Scientist: What kind of surface does this binder cover on its target, the MmcQ-like protein from Burkholderiaceae?

Colleague: Mostly helical faces, with nearby loops. Greasy and aromatic side chains sit beside charged ones there, so a binder needs both shape and the right polarity. Laboratory measurements play no part here: structures and binding outcomes alike are computed predictions.

Scientist: Here are the two chains, numbered sequentially from the first residue shown.

Target: MVQKNDVVDDWRAFCLSMPAAIEDMPFGPEVLVYKVAGKVFALLAWQDEPPRMNLKCEPNLALSLRQEYPSVTGGYHMNKKHWNTVQLDGVIDEETIQDWVRASYDLVYLSLPKKIQQQMLSMTYEV

Starting nanobody: EVQLVESGGGVVQPGGSLRLSCVASRIKIKDHLMAWYRQTPGNQRDWLATILFAGVTEYADSVKGRFTVSRDNAKNTVYLQMNSLRPEDTALYYCRDLSGNYWGQGTLVTVSS

Backbone model:
Amino acid sequence: MVQKNDVVDDWRAFCLSMPAAIEDMPFGPEVLVYKVAGKVFALLAWQDEPPRMNLKCEPNLALSLRQEYPSVTGGYHMNKKHWNTVQLDGVIDEETIQDWVRASYDLVYLSLPKKIQQQMLSMTYEV
Amino acid sequence: EVQLVESGGGVVQPGGSLRLSCVASRIKIKDHLMAWYRQTPGNQRDWLATILFAGVTEYADSVKGRFTVSRDNAKNTVYLQMNSLRPEDTALYYCRDLSGNYWGQGTLVTVSS
């Protein structure tokens, strides 16, 4: 049986494995925020039951995922056009949610000014 | 440990084309951000192109429209198609795994008449 703390810790580690990702708590300790170059690509509400994650998503795909998965809803406290909320209740397999985190990261990365992208991608991490 | 092996470099005339390959081991390239860089003597490595997790591509202005990055996930290989090559494209070309921060050893491209 998977305990809540293990699920939360696993998702924290996964989000931090994204290139140049940092963890922040701009709204206090209840929500963990994952950023690349100052832009949010994931939020983890670890105190919720079940825990939930907000991820950026292409608008048409976001609507389709909400229709396909009961555990996916419009982004809680986020722009619902571009963000989904995913319940981490074990119904949707981890690999699928990991792919959605990667897709969210891609969208946020592509939104960065090209100079910022290039600074992140220079010879070393200059954070 | 992750290994990235570039190949396909060589000597080509101006206006010519080359396709570089980067074969990865011990990672699945579909799960990593992958990029191409190049380096001339005495200079830092310059970023050229990135292929993102979902396969979207980005290019440096100096190569946009001439170079194309792509991948074959089944072969675990990233490609750089280089068209309309110029003498200033002469460099050592590197593949980089941005997710794990690994580099290949490079493949040399020389563009000369």

Colleague: In the starting model, CDR2 does much of the work. The binder's L52 and F53 lie against the target's helices around Y105, D106, Y109 and L110. In CDR1, D31 pairs with the target's R102 and L33 touches its P19. In CDR3, L98 meets L121. Each trial changes the current lead, which at first is this starting design.

Scientist: The first trial combines L52H and F53D. L52 touches D106, Y109 and L110 on the target; F53 touches M18, R102, Y105 and D106, and its backbone hydrogen-bonds to D106. What happens?

Colleague: The pair is a far poorer predicted binder, so the starting design remains the lead. The model settles on no reliable placement, leaving no new contacts to read. Aspartate probably suits this spot badly, being negative beside the target's D106, but the two substitutions can't be separated.

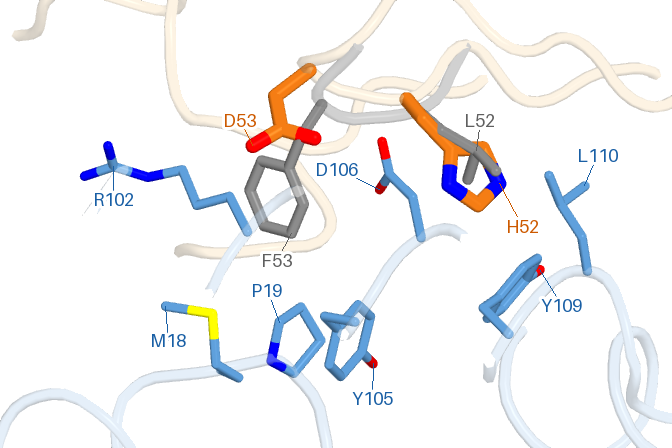
L52H and F53D near the target's M18, P19, R102, Y105, D106, Y109 and L110, with the old side chains gray, the new ones orange and the target's residues blue. Dashes in these pictures mark polar contacts in a single prediction; the discussion ignores those that don't recur across predictions.

Scientist: Next, F53W with E58L. F53 has the contacts just described, and E58, also in CDR2, lies against the target's L110. Does a larger aromatic ring help?

Colleague: It's much less likely to bind, by the model, and the lead is unchanged. Again there is no dependable pose. Tryptophan may be too big for the space phenylalanine fills, though E58L changed too and could share the blame.

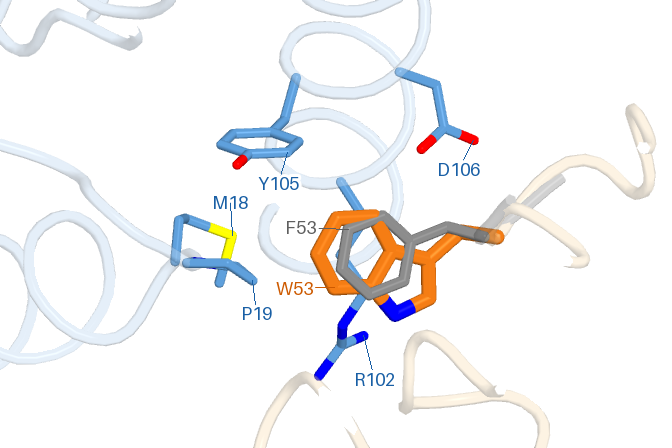
F53W beside the target's M18, P19, R102, Y105 and D106.

Scientist: Then F53T alone, at the same CDR2 position, with the same contacts at stake?

Colleague: Predicted binding is sharply reduced, and the starting design stays in front. This time the loss belongs to one substitution. Threonine is smaller and has no aromatic ring, so it probably can't replace phenylalanine's broad contact; the model finds no trustworthy arrangement to show otherwise.

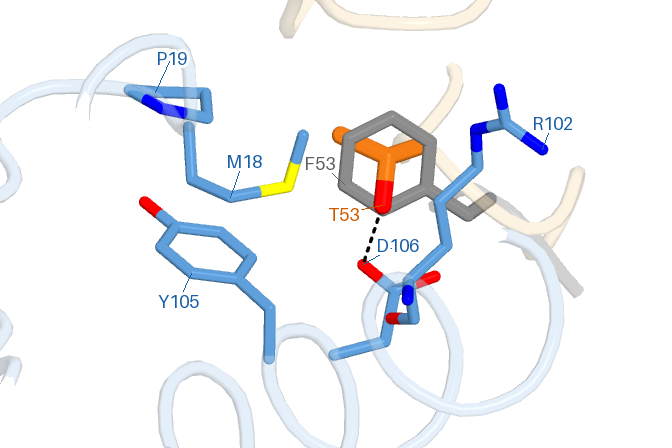
F53T beside the target's M18, P19, R102, Y105 and D106.

Scientist: What about F53E with T50I? T50, at the start of CDR2, only grazes the target's L121, while F53 keeps its usual neighbors.

Colleague: The modelled interaction gets far weaker, so this pair is dropped. No pose holds up. Glutamate would bring negative charge towards D106, a likely problem, but T50I came along and its own effect is unknown.

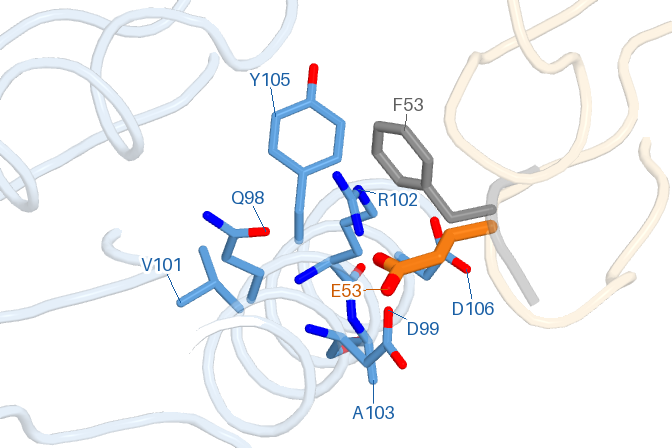
F53E, laid onto the earlier design's pose, near the target's Q98, D99, V101, R102, A103, Y105 and D106.

Scientist: Now the far end of CDR2: E58Y with Y59W. E58 touches the target's L110, and Y59's backbone hydrogen-bonds to K114.

Colleague: By the model, this is a much poorer binder, and the lead stands. The placement is too uncertain to interpret. Two bulky aromatics side by side may crowd this edge, but nothing shows which one matters more.

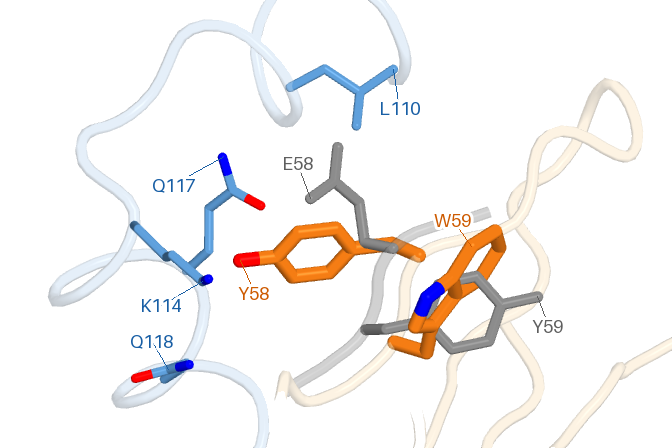
E58Y and Y59W near the target's L110, K114, Q117 and Q118.

Scientist: And F53W again, this time with A54Y? A54 is the next CDR2 residue, and its backbone hydrogen-bonds to the target's D106.

Colleague: Predicted binding falls a long way once more, leaving the starting design in place. The model offers no firm pose. Both new side chains are much larger than the old ones, so crowding is a reasonable guess, without saying which is at fault.

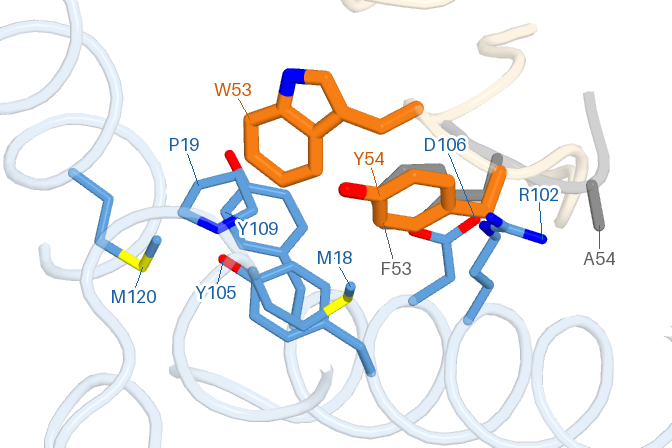
F53W and A54Y near the target's M18, P19, R102, Y105, D106, Y109 and M120.

Scientist: L52N is a single substitution. L52 spans the target's D106, Y109 and L110. Does a polar side chain of similar size serve?

Colleague: It's a poorer predicted binder, though not a collapse, and L52 is kept. N52 still meets D106 but loses Y109 and L110, and the binder's V56 also lets go of L110. Asparagine is probably too polar for this greasy patch.

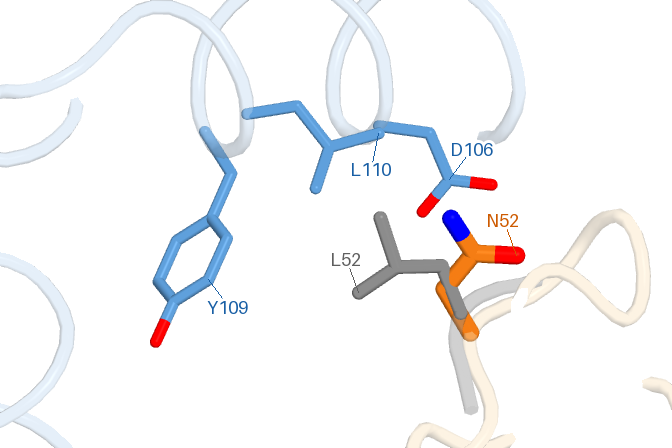
L52N beside the target's D106, Y109 and L110.

Scientist: Next, F53L together with L98Y. F53 has its broad CDR2 contact, and L98 in CDR3 touches the target's L121.

Colleague: The pair is less likely to bind, by the model, so neither change is carried forward. L53 keeps the backbone hydrogen bond to D106 and touches P19, R102 and Y105, but it loses M18. Y98 gains a hydrogen bond to the backbone of M120, and touches both M120 and L121. Elsewhere, the binder's D31 gives up R102 and K30 moves close to it, positive beside positive. That swap may offset the gain at Y98.

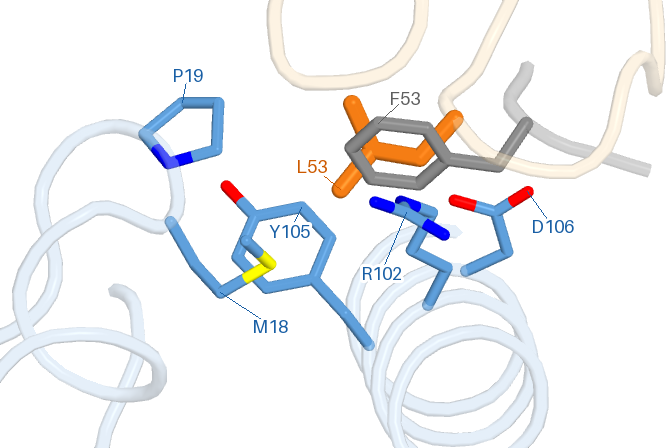
F53L beside the target's M18, P19, R102, Y105 and D106.

Scientist: L33N with L52V, then. L33 in CDR1 touches the target's P19, and L52 has its usual three neighbors.

Colleague: Predicted binding is far lower, and the starting design is still the lead. No usable pose emerges. The pair swaps one greasy side chain for a polar one and trims another, so lost hydrophobic contact is the likely theme, but the shares can't be divided.

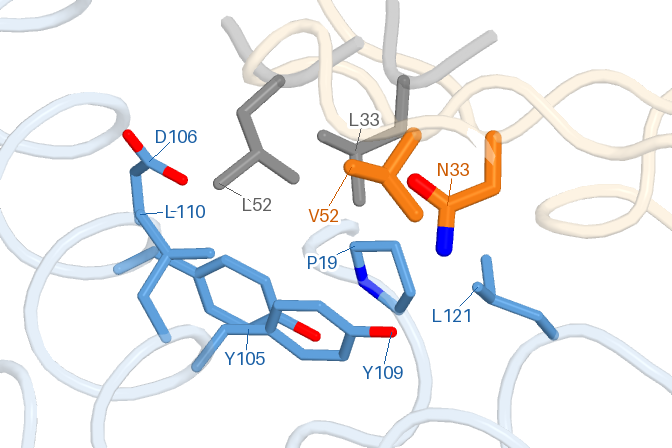
L33N and L52V near the target's P19, Y105, D106, Y109, L110 and L121.

Scientist: What if L33 becomes phenylalanine instead, L33F on its own?

Colleague: This is a better predicted binder, and it becomes the current lead. F33 still touches P19 and now reaches the target's Y105 and Y109 as well. The larger aromatic side chain probably earns that extra contact, which seems to outweigh the framework W47 losing its touch on Q118.

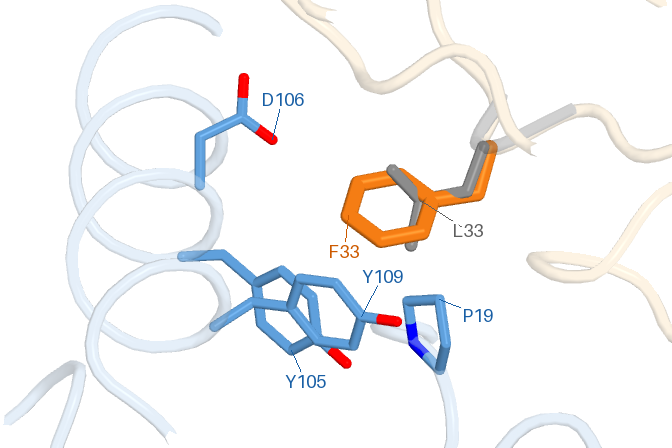
L33F beside the target's P19, Y105, D106 and Y109.

Scientist: From that lead, D31N with F33I. D31 forms a salt bridge with the target's R102 but sits close to its D99, and F33 touches P19, Y105 and Y109.

Colleague: The modelled interaction gets stronger, so both substitutions join the lead. N31 keeps hold of R102 through a hydrogen bond, while I33 now touches only Y105. A neutral side chain removes the repulsion from D99, which may explain the gain, though the trial doesn't isolate either change.

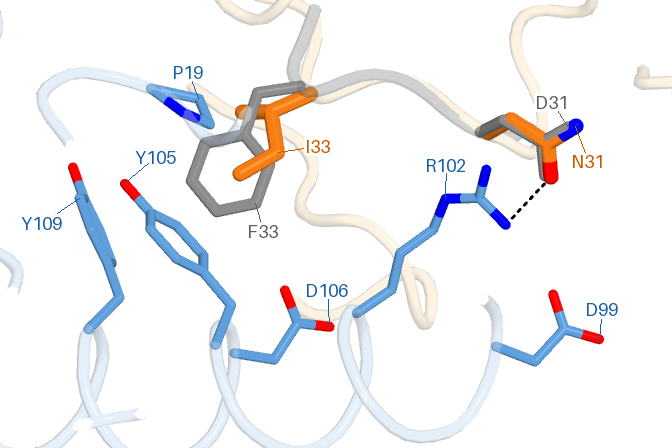
D31N and F33I near the target's P19, D99, R102, Y105, D106 and Y109.

Scientist: Would serine do at that CDR1 position? N31S gives up a side chain that hydrogen-bonds to R102 and rests against it.

Colleague: The model predicts weaker binding, and N31 stays. S31 hardly reaches R102, and the hydrogen bond is gone. Serine is shorter, which is the likely cause.

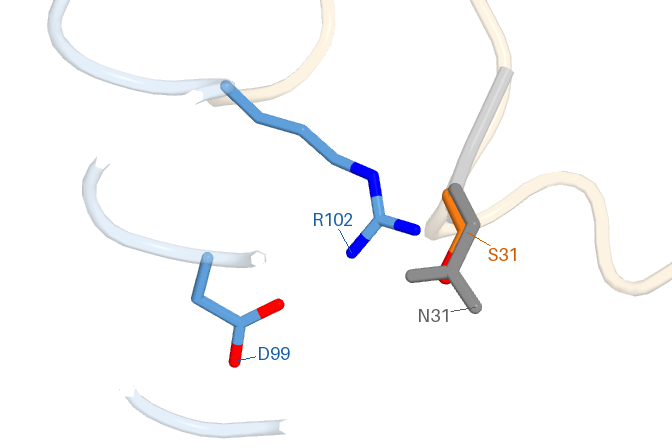
N31S beside the target's D99 and R102.

Scientist: Back to CDR2 with L52A, which cuts down the side chain lying on D106, Y109 and L110.

Colleague: Predicted binding drops heavily, so the lead keeps L52. A52 has only slight contact with D106 and L110, and the whole binder shifts on the target. Alanine is probably too small to fill the space.

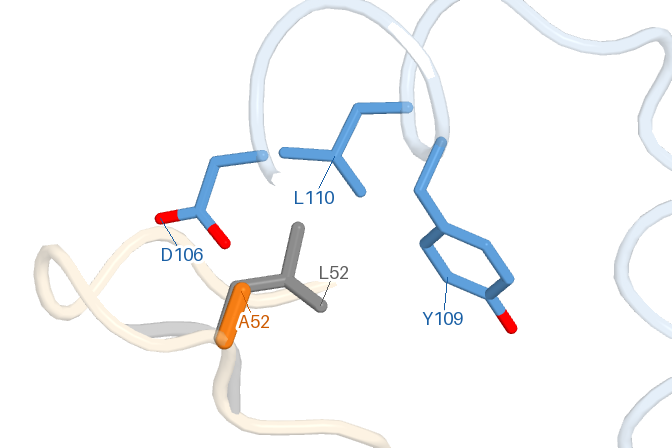
L52A beside the target's D106, Y109 and L110.

Scientist: Y59D? In the current lead, Y59 only brushes the target's K114.

Colleague: Predicted binding is essentially unchanged, and the lead keeps its tyrosine. D59 makes no lasting contact, despite a charge opposite to K114's. With so little contact to lose, a flat result is unsurprising.

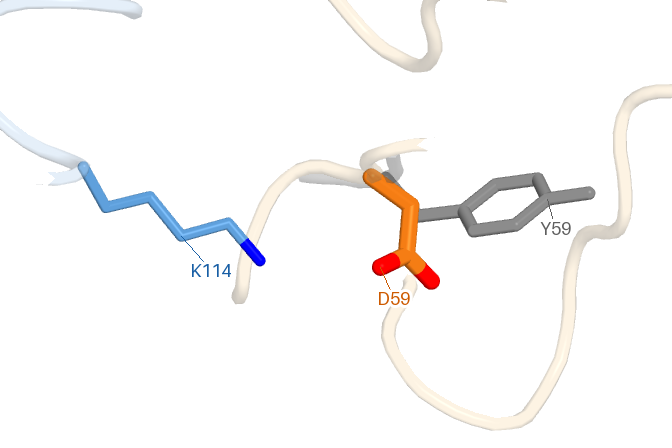
Y59D beside the target's K114.

Scientist: F53S, on its own, puts a small polar residue where F53 meets M18, R102, Y105 and D106.

Colleague: It's far less likely to bind, by the model, and F53 remains. No convincing pose appears. Serine lacks both the size and the greasy ring, the same probable shortfall as threonine.

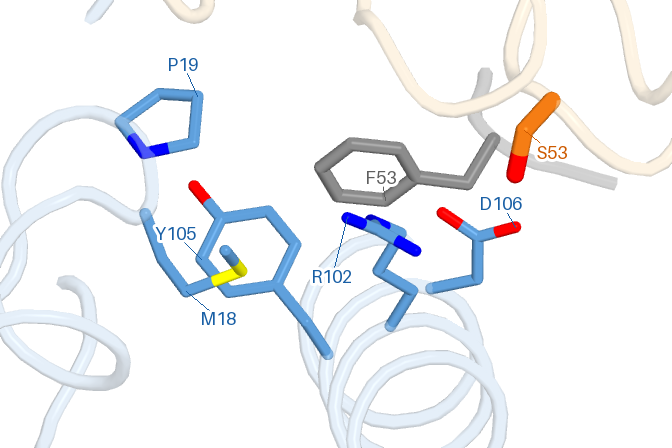
F53S, laid onto the earlier design's pose, near the target's M18, P19, R102, Y105 and D106.

Scientist: Now L52F with A54T. L52 covers D106, Y109 and L110, and A54 offers a backbone hydrogen bond to D106.

Colleague: The pair is a better predicted binder and becomes the current lead. F52 holds the same three target residues. T54 keeps the backbone bond, adds a side-chain hydrogen bond to D106 and touches A103. Threonine's hydroxyl plausibly helps beside that acid, but credit can't be split between the two.

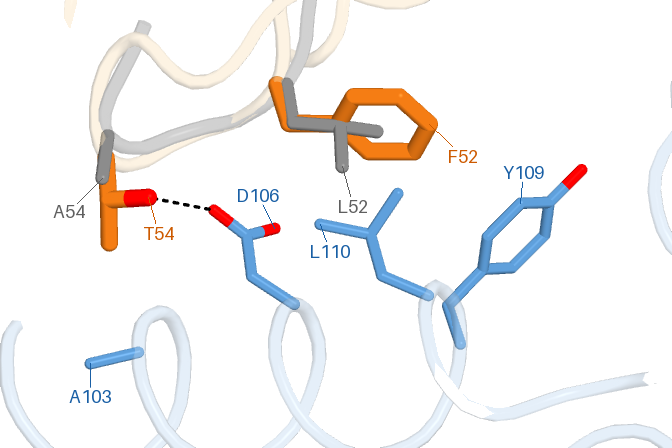
L52F and A54T near the target's A103, D106, Y109 and L110.

Scientist: E58L with S99N? E58 touches L110 and forms a salt bridge with the target's K114, while S99 in CDR3 merely skims S17 and P19.

Colleague: Predicted binding is improved, and both changes are carried forward. N99 now sits firmly against P19, and the neighboring L98 moves from L121 to P19. L58 only lightly touches Q117 and L121, so the contacts don't explain why losing the salt bridge is tolerated.

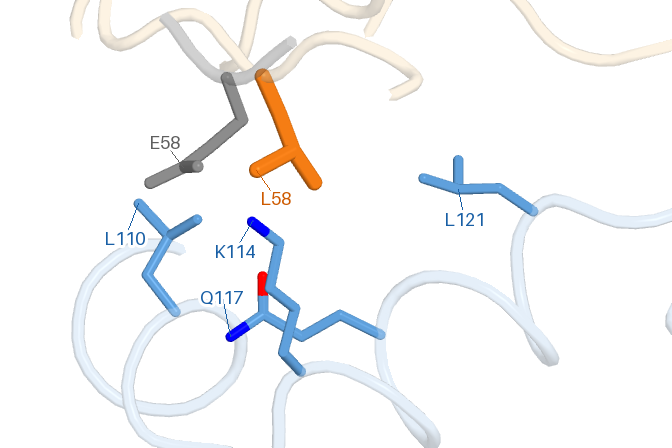
E58L near the target's L110, K114, Q117 and L121.

Scientist: And N101Q, late in CDR3, where N101 has slight contact with the target's E126 and V127?

Colleague: It makes no real difference to predicted binding, so N101 stays. Q101 has no steady contact with the target, while the framework Y37 picks up M123. Neither change is large.

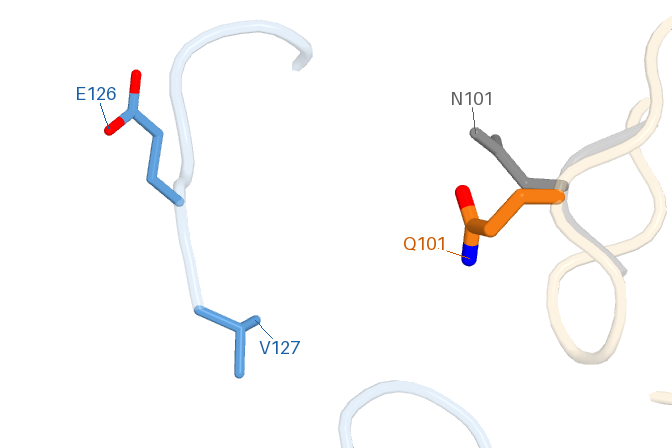
N101Q beside the target's E126 and V127.

Scientist: So which design finishes as the overall best?

Colleague: The one from the E58L and S99N trial. Against the start it carries D31N, L33I, L52F, A54T, E58L and S99N, and it's a far better predicted binder.

Final nanobody: EVQLVESGGGVVQPGGSLRLSCVASRIKIKNHIMAWYRQTPGNQRDWLATIFFTGVTLYADSVKGRFTVSRDNAKNTVYLQMNSLRPEDTALYYCRDLNGNYWGQGTLVTVSS

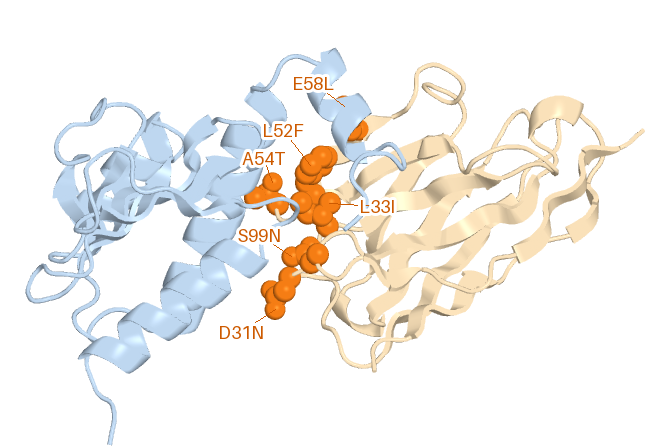
The whole final complex, with the target in pale blue, the binder in pale orange and the side chains that differ from the start as orange spheres.

Scientist: What does this target want from a binder?

Colleague: The predictions favor a greasy CDR2 core. Keep phenylalanine at 53: threonine and serine each fail alone, and the acids, tryptophan and leucine all lose in combinations. At 52, use a large hydrophobic residue. Leucine works and phenylalanine is in the best design, whereas asparagine weakens binding and alanine does so severely.

Scientist: And around that core?

Colleague: At 33, stay hydrophobic: phenylalanine beats leucine alone, and isoleucine succeeds alongside D31N. At 31, favor asparagine, which reaches R102 without adding charge near D99; serine falls short. Threonine at 54 looks useful beside D106, and asparagine at 99 beside P19, though both arrived with partners. Leucine at 58 is less certain, since it also appears in a failed pair. Positions 59 and 101 matter less, as Y59D and N101Q change little. Above all, avoid shrinking 52 or 53, or making them polar.